Mutating a nanobody against an archaeal KEOPS complex subunit

The target, a KEOPS complex subunit from Archaea, had this sequence: MPEASTTIDIHYEDSKTARSIMEAISPDNLDAPEGIDVAAKVEGNTLKISISCSRDIGSLLSTVDDLLSCIQAAESAIDKIEK

The starting binder was a 124-residue nanobody: QVQLQESGGGLVQAGGSLRLSCTVSGRLPRYSFMGWFRQAAGKGREFVAAMAWRVPLTYHTDSVKGRFTISKDSAKNTMYLQMNSLKPEDTAVYYCAHFHNLSSILDPDDIDNWGQGTQVTVSS

A model of the two together, with the target as the first chain:
């Protein structure tokens, strides 16, 4: 069974920020390639993202790259709104 | 420009341990990964381990899982590779690298920011 998975945990100052980031990246979570499952949830102040791959390690890595890029953009947008 | 300097290599007997360090000069970009690669004599550079600098995400090649651990000290701007249970086949020049996409671990030729390397020699 050639399955790989990873989890990304990002801690924020409060749960509202974590949920805002989760909502901002939701379209990218749904656009994952076939064979890649992406799930996100907020537990306390932590955004937890689970990524599992049933086929291709390259697709897993690309999905991680895409998610981190989207998270970075969402964090920047939130900083601009609060200033 | 981020500059990278490896240290900690040396000669060690099989079964021994070493810890490599990679000191980063300058600020890492927002979308930064750091990694360790190695090059045995006559071979290309192969991926060993990588981490995202901003989030707790690490990845290790199968041949080193359970033996090598990538980590960092953000206060010192330094990445580490703890190498335990060393084997002669781990003998290589170890390089640290900075890159923008985790997928670059599958194609090291896409990486253009490398340290100068540190030799690790494991004798039987």
């Amino acid at each position: 069974m050639p399955e790989a998975s990873t989890t990304i945990d990002i801690h924020y100052e409060d749960s509202k920020t974590a949920r805002s980031i989760m909502e901002a990246i939701s379209p990218d979570n749904l656009d994952a390639p076939e064979g890649i499952d992406v799930a996100a949830k907020v537990e306390g102040n932590t955004l937890k993202i689970s990524i599992s791959c049933s086929r291709d390690i390259g697709s897993l890595l690309s999905t991680v790259d895409d998610l981190l890029s989207c998270i970075q953009a969402a964090e920047s947008a939130i900083d601009k709104i609060e200033k | 420009q981020v500059q990278l300097q490896e240290s900690g290599g040396g000669l060690v007997q099989a079964g021994g341990s070493l810890r490599l360090s990679c000191t980063v000069s300058g600020r890492l970009p927002r979308y930064s990964f750091m990694g360790w690669f190695r090059q045995a004599a006559g071979k290309g550079r192969e991926f060993v381990a990588a981490m995202a600098w901003r989030v707790p995400l690490t990845y290790h090649t199968d041949s080193v899982k359970g033996r090598f651990t990538i980590s960092k000290d953000s206060a010192k701007n330094t990445m580490y590779l703890q190498m335990n249970s060393l084997k002669p086949e781990d003998t290589a020049v170890y390089y640290c690298a900075h890159f923008h996409n985790l997928s670059s671990i599958l194609d090291p030729d896409d990486i253009d920011n490398w340290g100068q390397g540190t030799q690790v020699t494991v004798s039987s």

The site combined a helical face, running from target I57 to E75, with a strand from T6 to I10. The helical face offered hydrophobic L61, V64 and L68 alongside acidic D65 and E75. The binder's CDR1 lay near L68 and Q72, CDR2 along the strand, and CDR3 over L61 and D65. Residues are numbered sequentially along each chain, not by an antibody scheme.

All structures and effects on binding were computed, not measured. Each design was built on and compared with the best so far, called the reference. Mutated positions always belong to the binder.

The first design changed R to K at position 30 in CDR1, and predicted binding was essentially unchanged. The arginine had no steady contact, whereas the lysine formed a salt bridge with target E75. This brought no clear gain, and the starting design remained the reference.

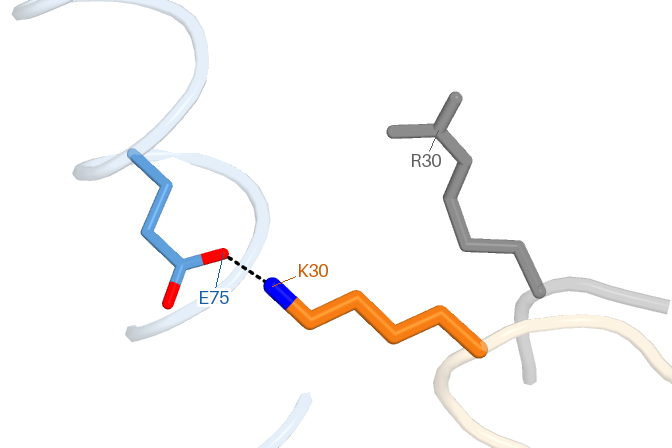
R to K at position 30 near target E75, with the old binder overlaid on the new pose and, as in all close-ups, the old side chain gray, the new one orange and target residues blue. These views use one predicted model apiece and draw its polar contacts as dashes; the text follows the consensus of the predictions, so the two can differ.

Changing A to K at position 52 in CDR2 and S to N at position 103 in CDR3 greatly diminished predicted affinity. A52 had made no steady contact, while S103 had hydrogen-bonded to target D65. The variant could not be placed reliably, so neither mutation could be singled out, and both were dropped.

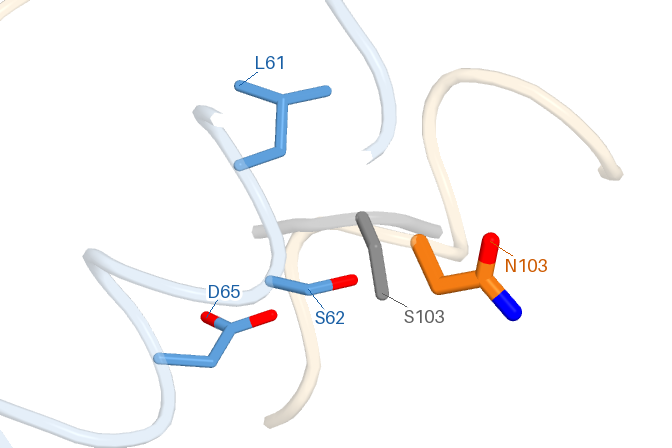
S to N at position 103, overlaid on the earlier pose beside target L61, S62 and D65.

With L to F at position 57 in CDR2, the nanobody was predicted to bind about as well as the reference. The leucine had rested on target I8, and the ring reached T6 and V64 instead. One packing arrangement apparently replaced another of similar value, and leucine stayed.

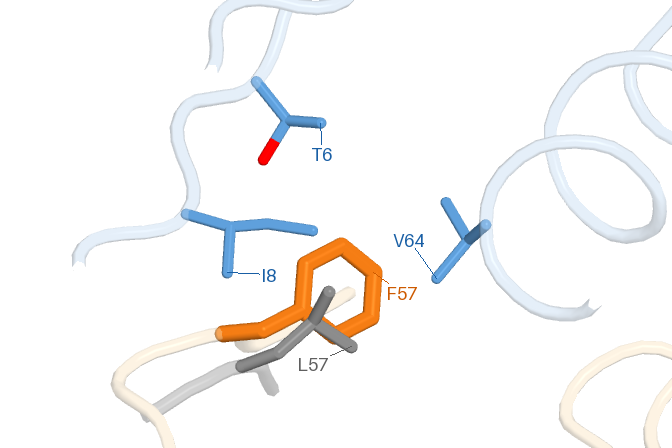
L to F at position 57, with target T6, I8 and V64.

Next came F to I at position 33 in CDR1 and Y to L at position 59 in CDR2, which badly hurt modelled binding. The rings had covered target L68 and I57, respectively. Smaller aliphatic side chains may have left gaps, but no trustworthy pose emerged to show this. The pair was discarded.

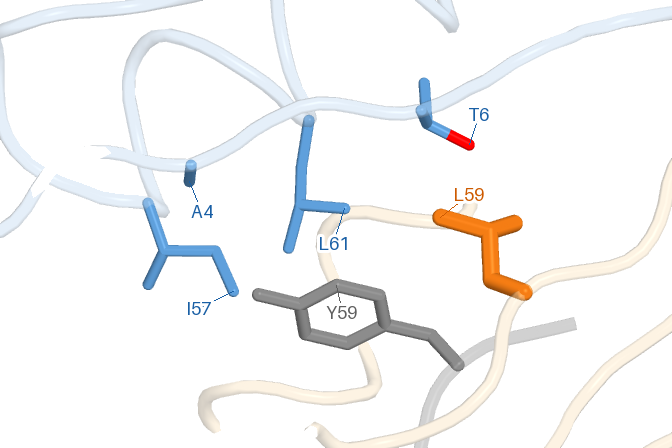
Y to L at position 59, with target A4, T6, I57 and L61.

In CDR3, N to R at position 101 and S to T at position 103 improved predicted binding. Where the asparagine had only grazed target D65, the arginine packed against it and formed a salt bridge. The threonine kept serine's hydrogen bonds to D65 and, with its extra methyl group, added packing on L61 and S62. Either mutation could have helped. Although binder Y59 lost touch with target I57, this became the reference.

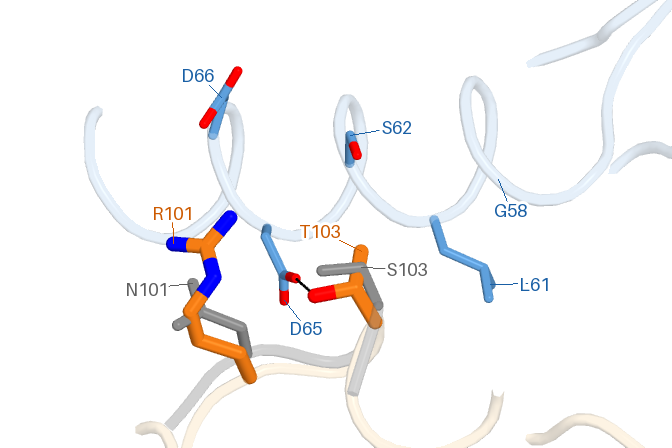
N to R at position 101 and S to T at position 103, with target L61, S62 and D65.

After L to D at position 57, computed affinity fell. In this reference the leucine lay against target T6 and I8, whereas the aspartate only hydrogen-bonded to T6. A polar contact seemed a poor exchange for hydrophobic packing, and the mutation was dropped.

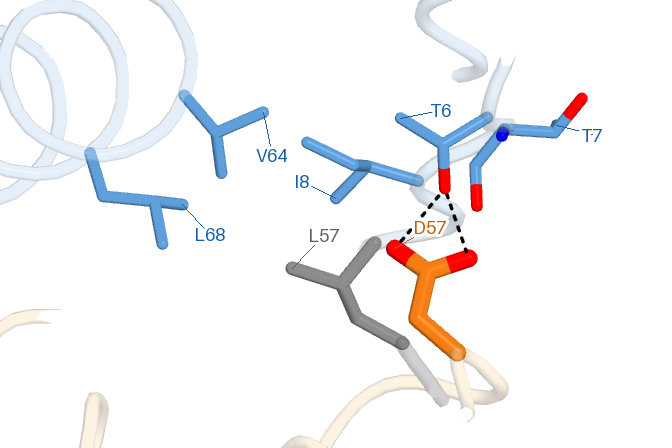
L to D at position 57, with target T6, I8 and V64.

The design with L to W at position 102 in CDR3 was a far worse predicted binder. Like leucine, tryptophan touched target L61 and V64 and kept a backbone hydrogen bond to D65. Elsewhere, binder R54 lost a salt bridge with E75, and binder Y59 moved from L61 to I57. The bulky ring may have shifted the whole nanobody, and it was rejected.

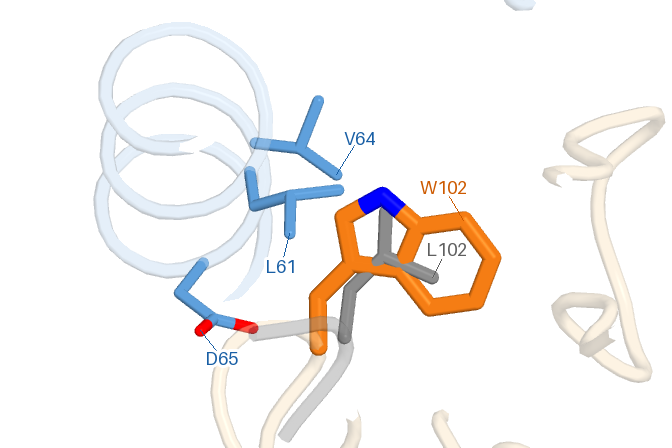
L to W at position 102, with target L61, V64 and D65.

A smaller ring, L to F at position 102, also hurt modelled binding, though less. The local contacts again persisted, with the same changes at binder R54 and Y59. Leucine was kept, and the comparison suggested that touching the same residues did not guarantee an equally good fit.

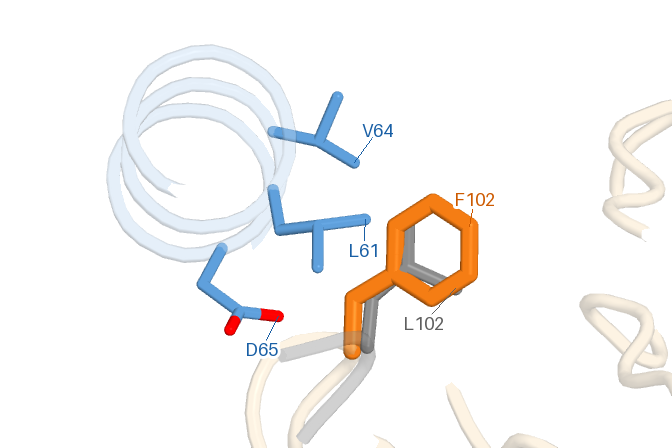
L to F at position 102, with target L61, V64 and D65.

Combining F to M at position 33 with L to H at position 102 severely impaired predicted binding. No dependable pose was found. Exchanging the ring on target L68 for a flexible chain, or bringing a polar ring to L61 and V64, could each have been costly. Neither was kept.

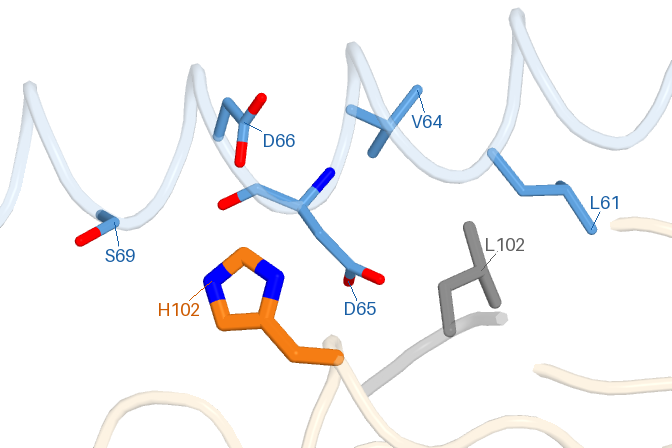
L to H at position 102, overlaid on the earlier pose beside target L61, V64 and D65.

With F to Y at position 33 and T to F at position 103, computed affinity declined. The tyrosine stayed on target L68 and added a hydrogen bond to D65. F103 kept its backbone bond to D65 but lacked threonine's side-chain bond, and lay on G58 instead of L61 and S62. Those losses may have outweighed the gain, and the reference stood.

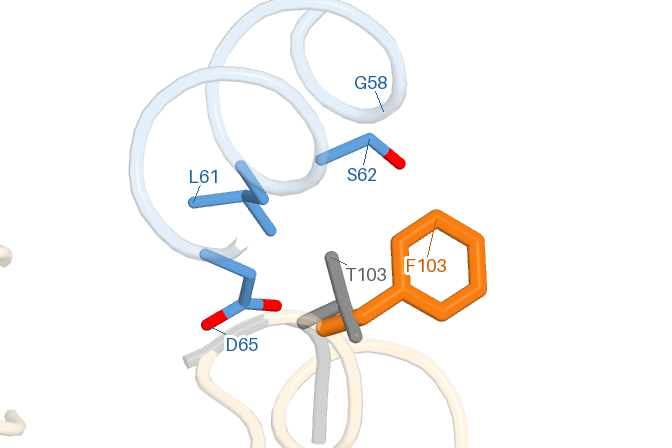
T to F at position 103, with target G58, L61, S62 and D65.

In CDR1, Y to T at position 31 and F to L at position 33 gave a worse predicted binder. Y31 had spanned target L68, Q72 and E75, hydrogen-bonding to the last, while threonine reached only Q72. L33 merely brushed D65 and L68, and binder Y59 left L61. The smaller side chains probably covered too little of the helix, so both rings stayed.

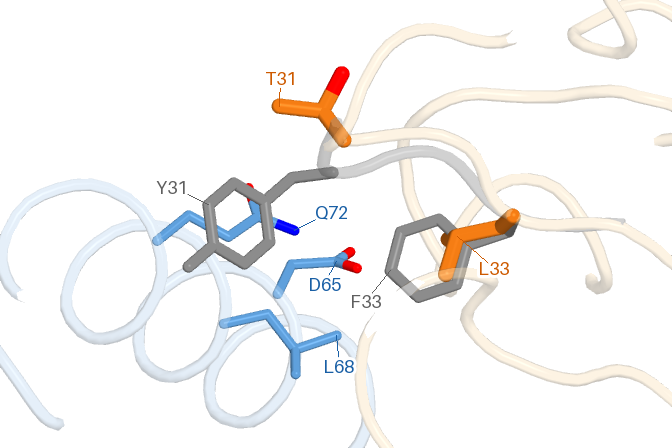
Y to T at position 31 and F to L at position 33 near target D65, L68 and Q72, with the old binder overlaid on the new pose.

Changing P to G at position 56 in CDR2 helped modelled binding. Proline had leaned on target D9, whereas glycine formed a backbone-to-backbone hydrogen bond with it. Proline has no amide hydrogen and restricts the chain, so removing it plausibly let the loop pair with the strand. Binder Y59 regained I57, while binder R54 lost E75 and binder L57 lost T6. This became the reference.

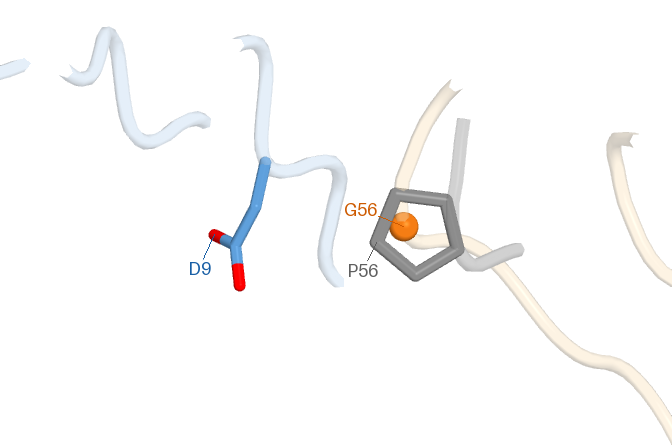
P to G at position 56, with target D9.

On this background, L to F at position 57 improved predicted binding. As before, the ring traded target I8 for T6 and V64, so the contacts alone did not explain the different outcome. The neighbouring glycine or the CDR3 mutations may have let it settle better. It was carried forward.

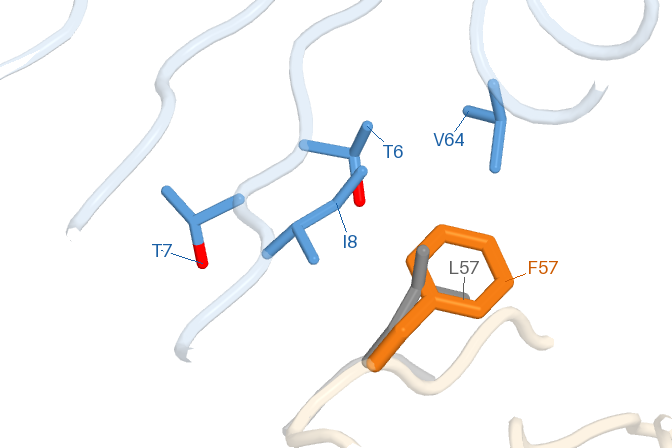
L to F at position 57 beside target T6, T7, I8 and V64.

With R to E at position 30 and L to K at position 102, computed affinity dropped sharply, and the pose became uncertain. R30 had by now formed a salt bridge with target E75, which glutamate would probably repel. Lysine brought a charge to the position facing hydrophobic L61 and V64. Both were discarded.

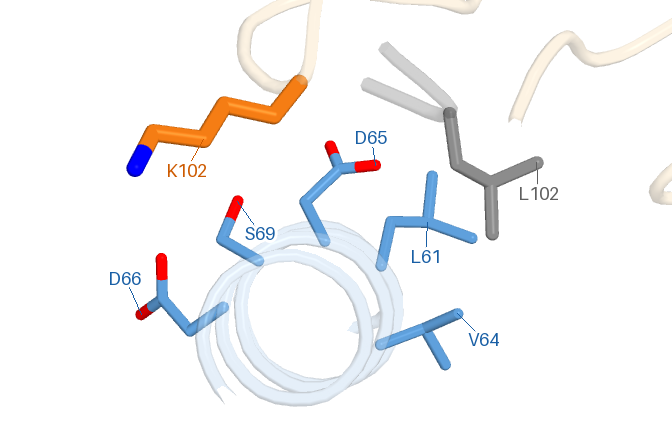
L to K at position 102, overlaid on the earlier pose beside target L61, V64 and D65.

A design with R to K at position 30, G to N at position 56 and T to L at position 103 was predicted to bind about as well as the reference. Lysine preserved the bridge to target E75, and asparagine kept the backbone bond to D9 while adding packing there. Leucine gave up the side-chain bond to D65 but covered G58 as well as L61 and S62, perhaps in compensation. The reference was unchanged.

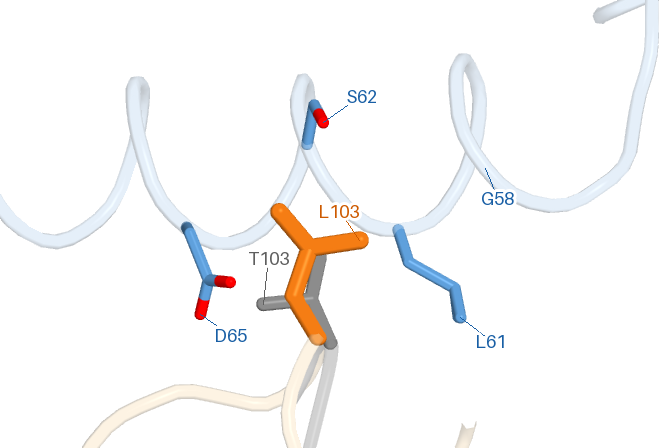
T to L at position 103, with target G58, L61, S62 and D65.

In CDR2, V to I at position 55, G to S at position 56 and F to S at position 57 badly hurt modelled binding. Isoleucine added target I8 and L68 to valine's contact with I10, and S56 kept the backbone bond to D9. S57 replaced packing on T6 and V64 with hydrogen bonds to T6 and the T7 backbone, while binder Y59 left I57 and L61 for T6. Lost hydrophobic cover was a likely cause, and the set was rejected.

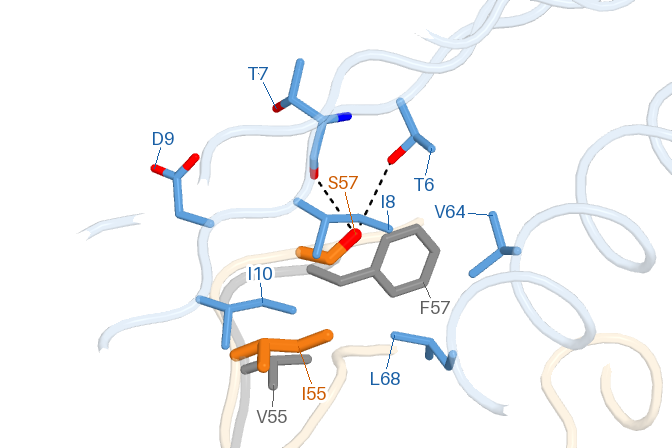
V to I at position 55 and F to S at position 57, with target T6 to I10, V64 and L68.

Changing V to L at position 55, G to P at position 56 and F to L at position 57 impaired predicted binding. L55 added target L68, but proline lost the backbone bond to D9 and L57 returned to I8. Binder Y59 swapped I57 for a hydrogen bond to T6. Undoing two earlier gains probably explained the decline, and none was kept.

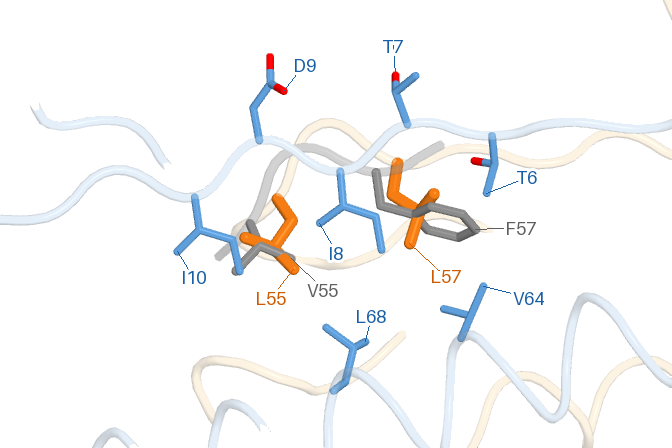
V to L at position 55 and F to L at position 57, with target T6 to I10, V64 and L68.

With R to K at position 30, A to L at position 52 and D to G at position 110 in CDR3, computed affinity rose. Lysine maintained the bridge to target E75, and position 110 made no steady contact before or after. Leucine reached L68, which alanine had not. That packing was a plausible source of the gain, though it was never tested alone. All three entered the reference.

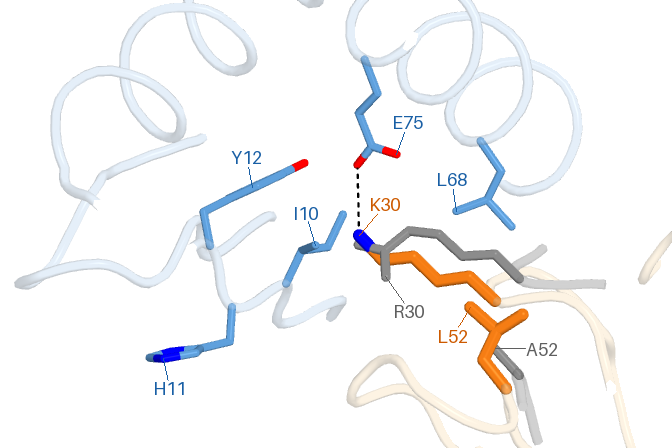
R to K at position 30 and A to L at position 52, with target I10, L68 and E75.

The design with V to M at position 55 and G to S at position 56 was a worse predicted binder. Methionine still touched target I10, serine kept the backbone bond to D9 and added packing there, and binder F57 gained I8. These contacts did not explain the loss, and the reference stood.

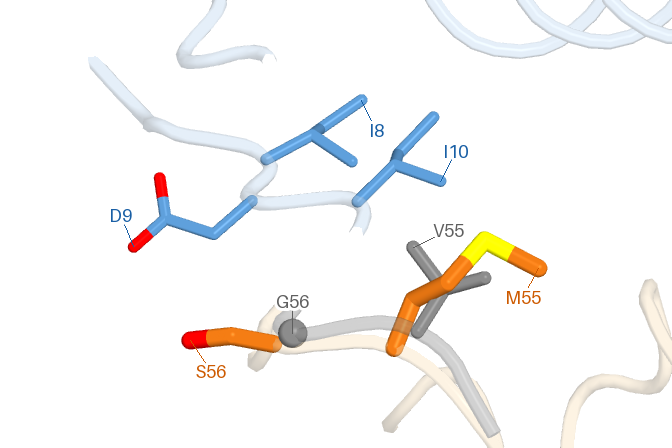
V to M at position 55 and G to S at position 56, with target I8, D9 and I10.

The best design overall carried K30, L52, G56, F57, R101, T103 and G110. It had a confidently modelled interface and was predicted to bind far better than the start.

Its sequence was: QVQLQESGGGLVQAGGSLRLSCTVSGRLPKYSFMGWFRQAAGKGREFVAAMLWRVGFTYHTDSVKGRFTISKDSAKNTMYLQMNSLKPEDTAVYYCAHFHRLTSILDPDGIDNWGQGTQVTVSS

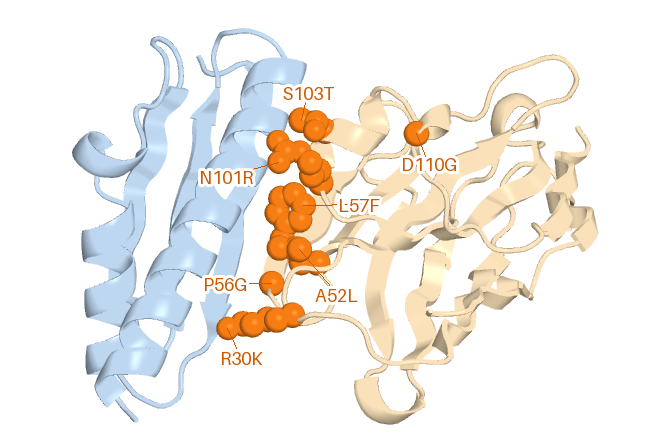
The whole final complex, with the target pale blue, the binder pale orange and side chains differing from the start as orange spheres.

The predictions favored hydrophobic cover across the target's helical face. Binder L102 sat on L61 and V64, supported at L61 by Y59, I105 and L106, while Y31, F33 and L52 covered L68. Along the strand, they favored V55 against target I10, glycine over proline at position 56 for backbone pairing with D9, and phenylalanine at position 57 spanning T6 and V64.

The preferred designs met target E75 with a positive side chain at position 30 and a hydrogen bond from Y31. Target D65 took hydrogen bonds from the backbone at positions 102 and 103 and from the T103 side chain, although a design with leucine there held level. R101 arrived with a gain, but was not among the final steady contacts.

The predictions argued against aromatic bulk at position 102 and small polar residues at position 57. Less certainly, since these mutations came in combinations, they also disfavored polar or charged residues at 102, an acid at 30, and giving up the rings at 31, 33 and 59.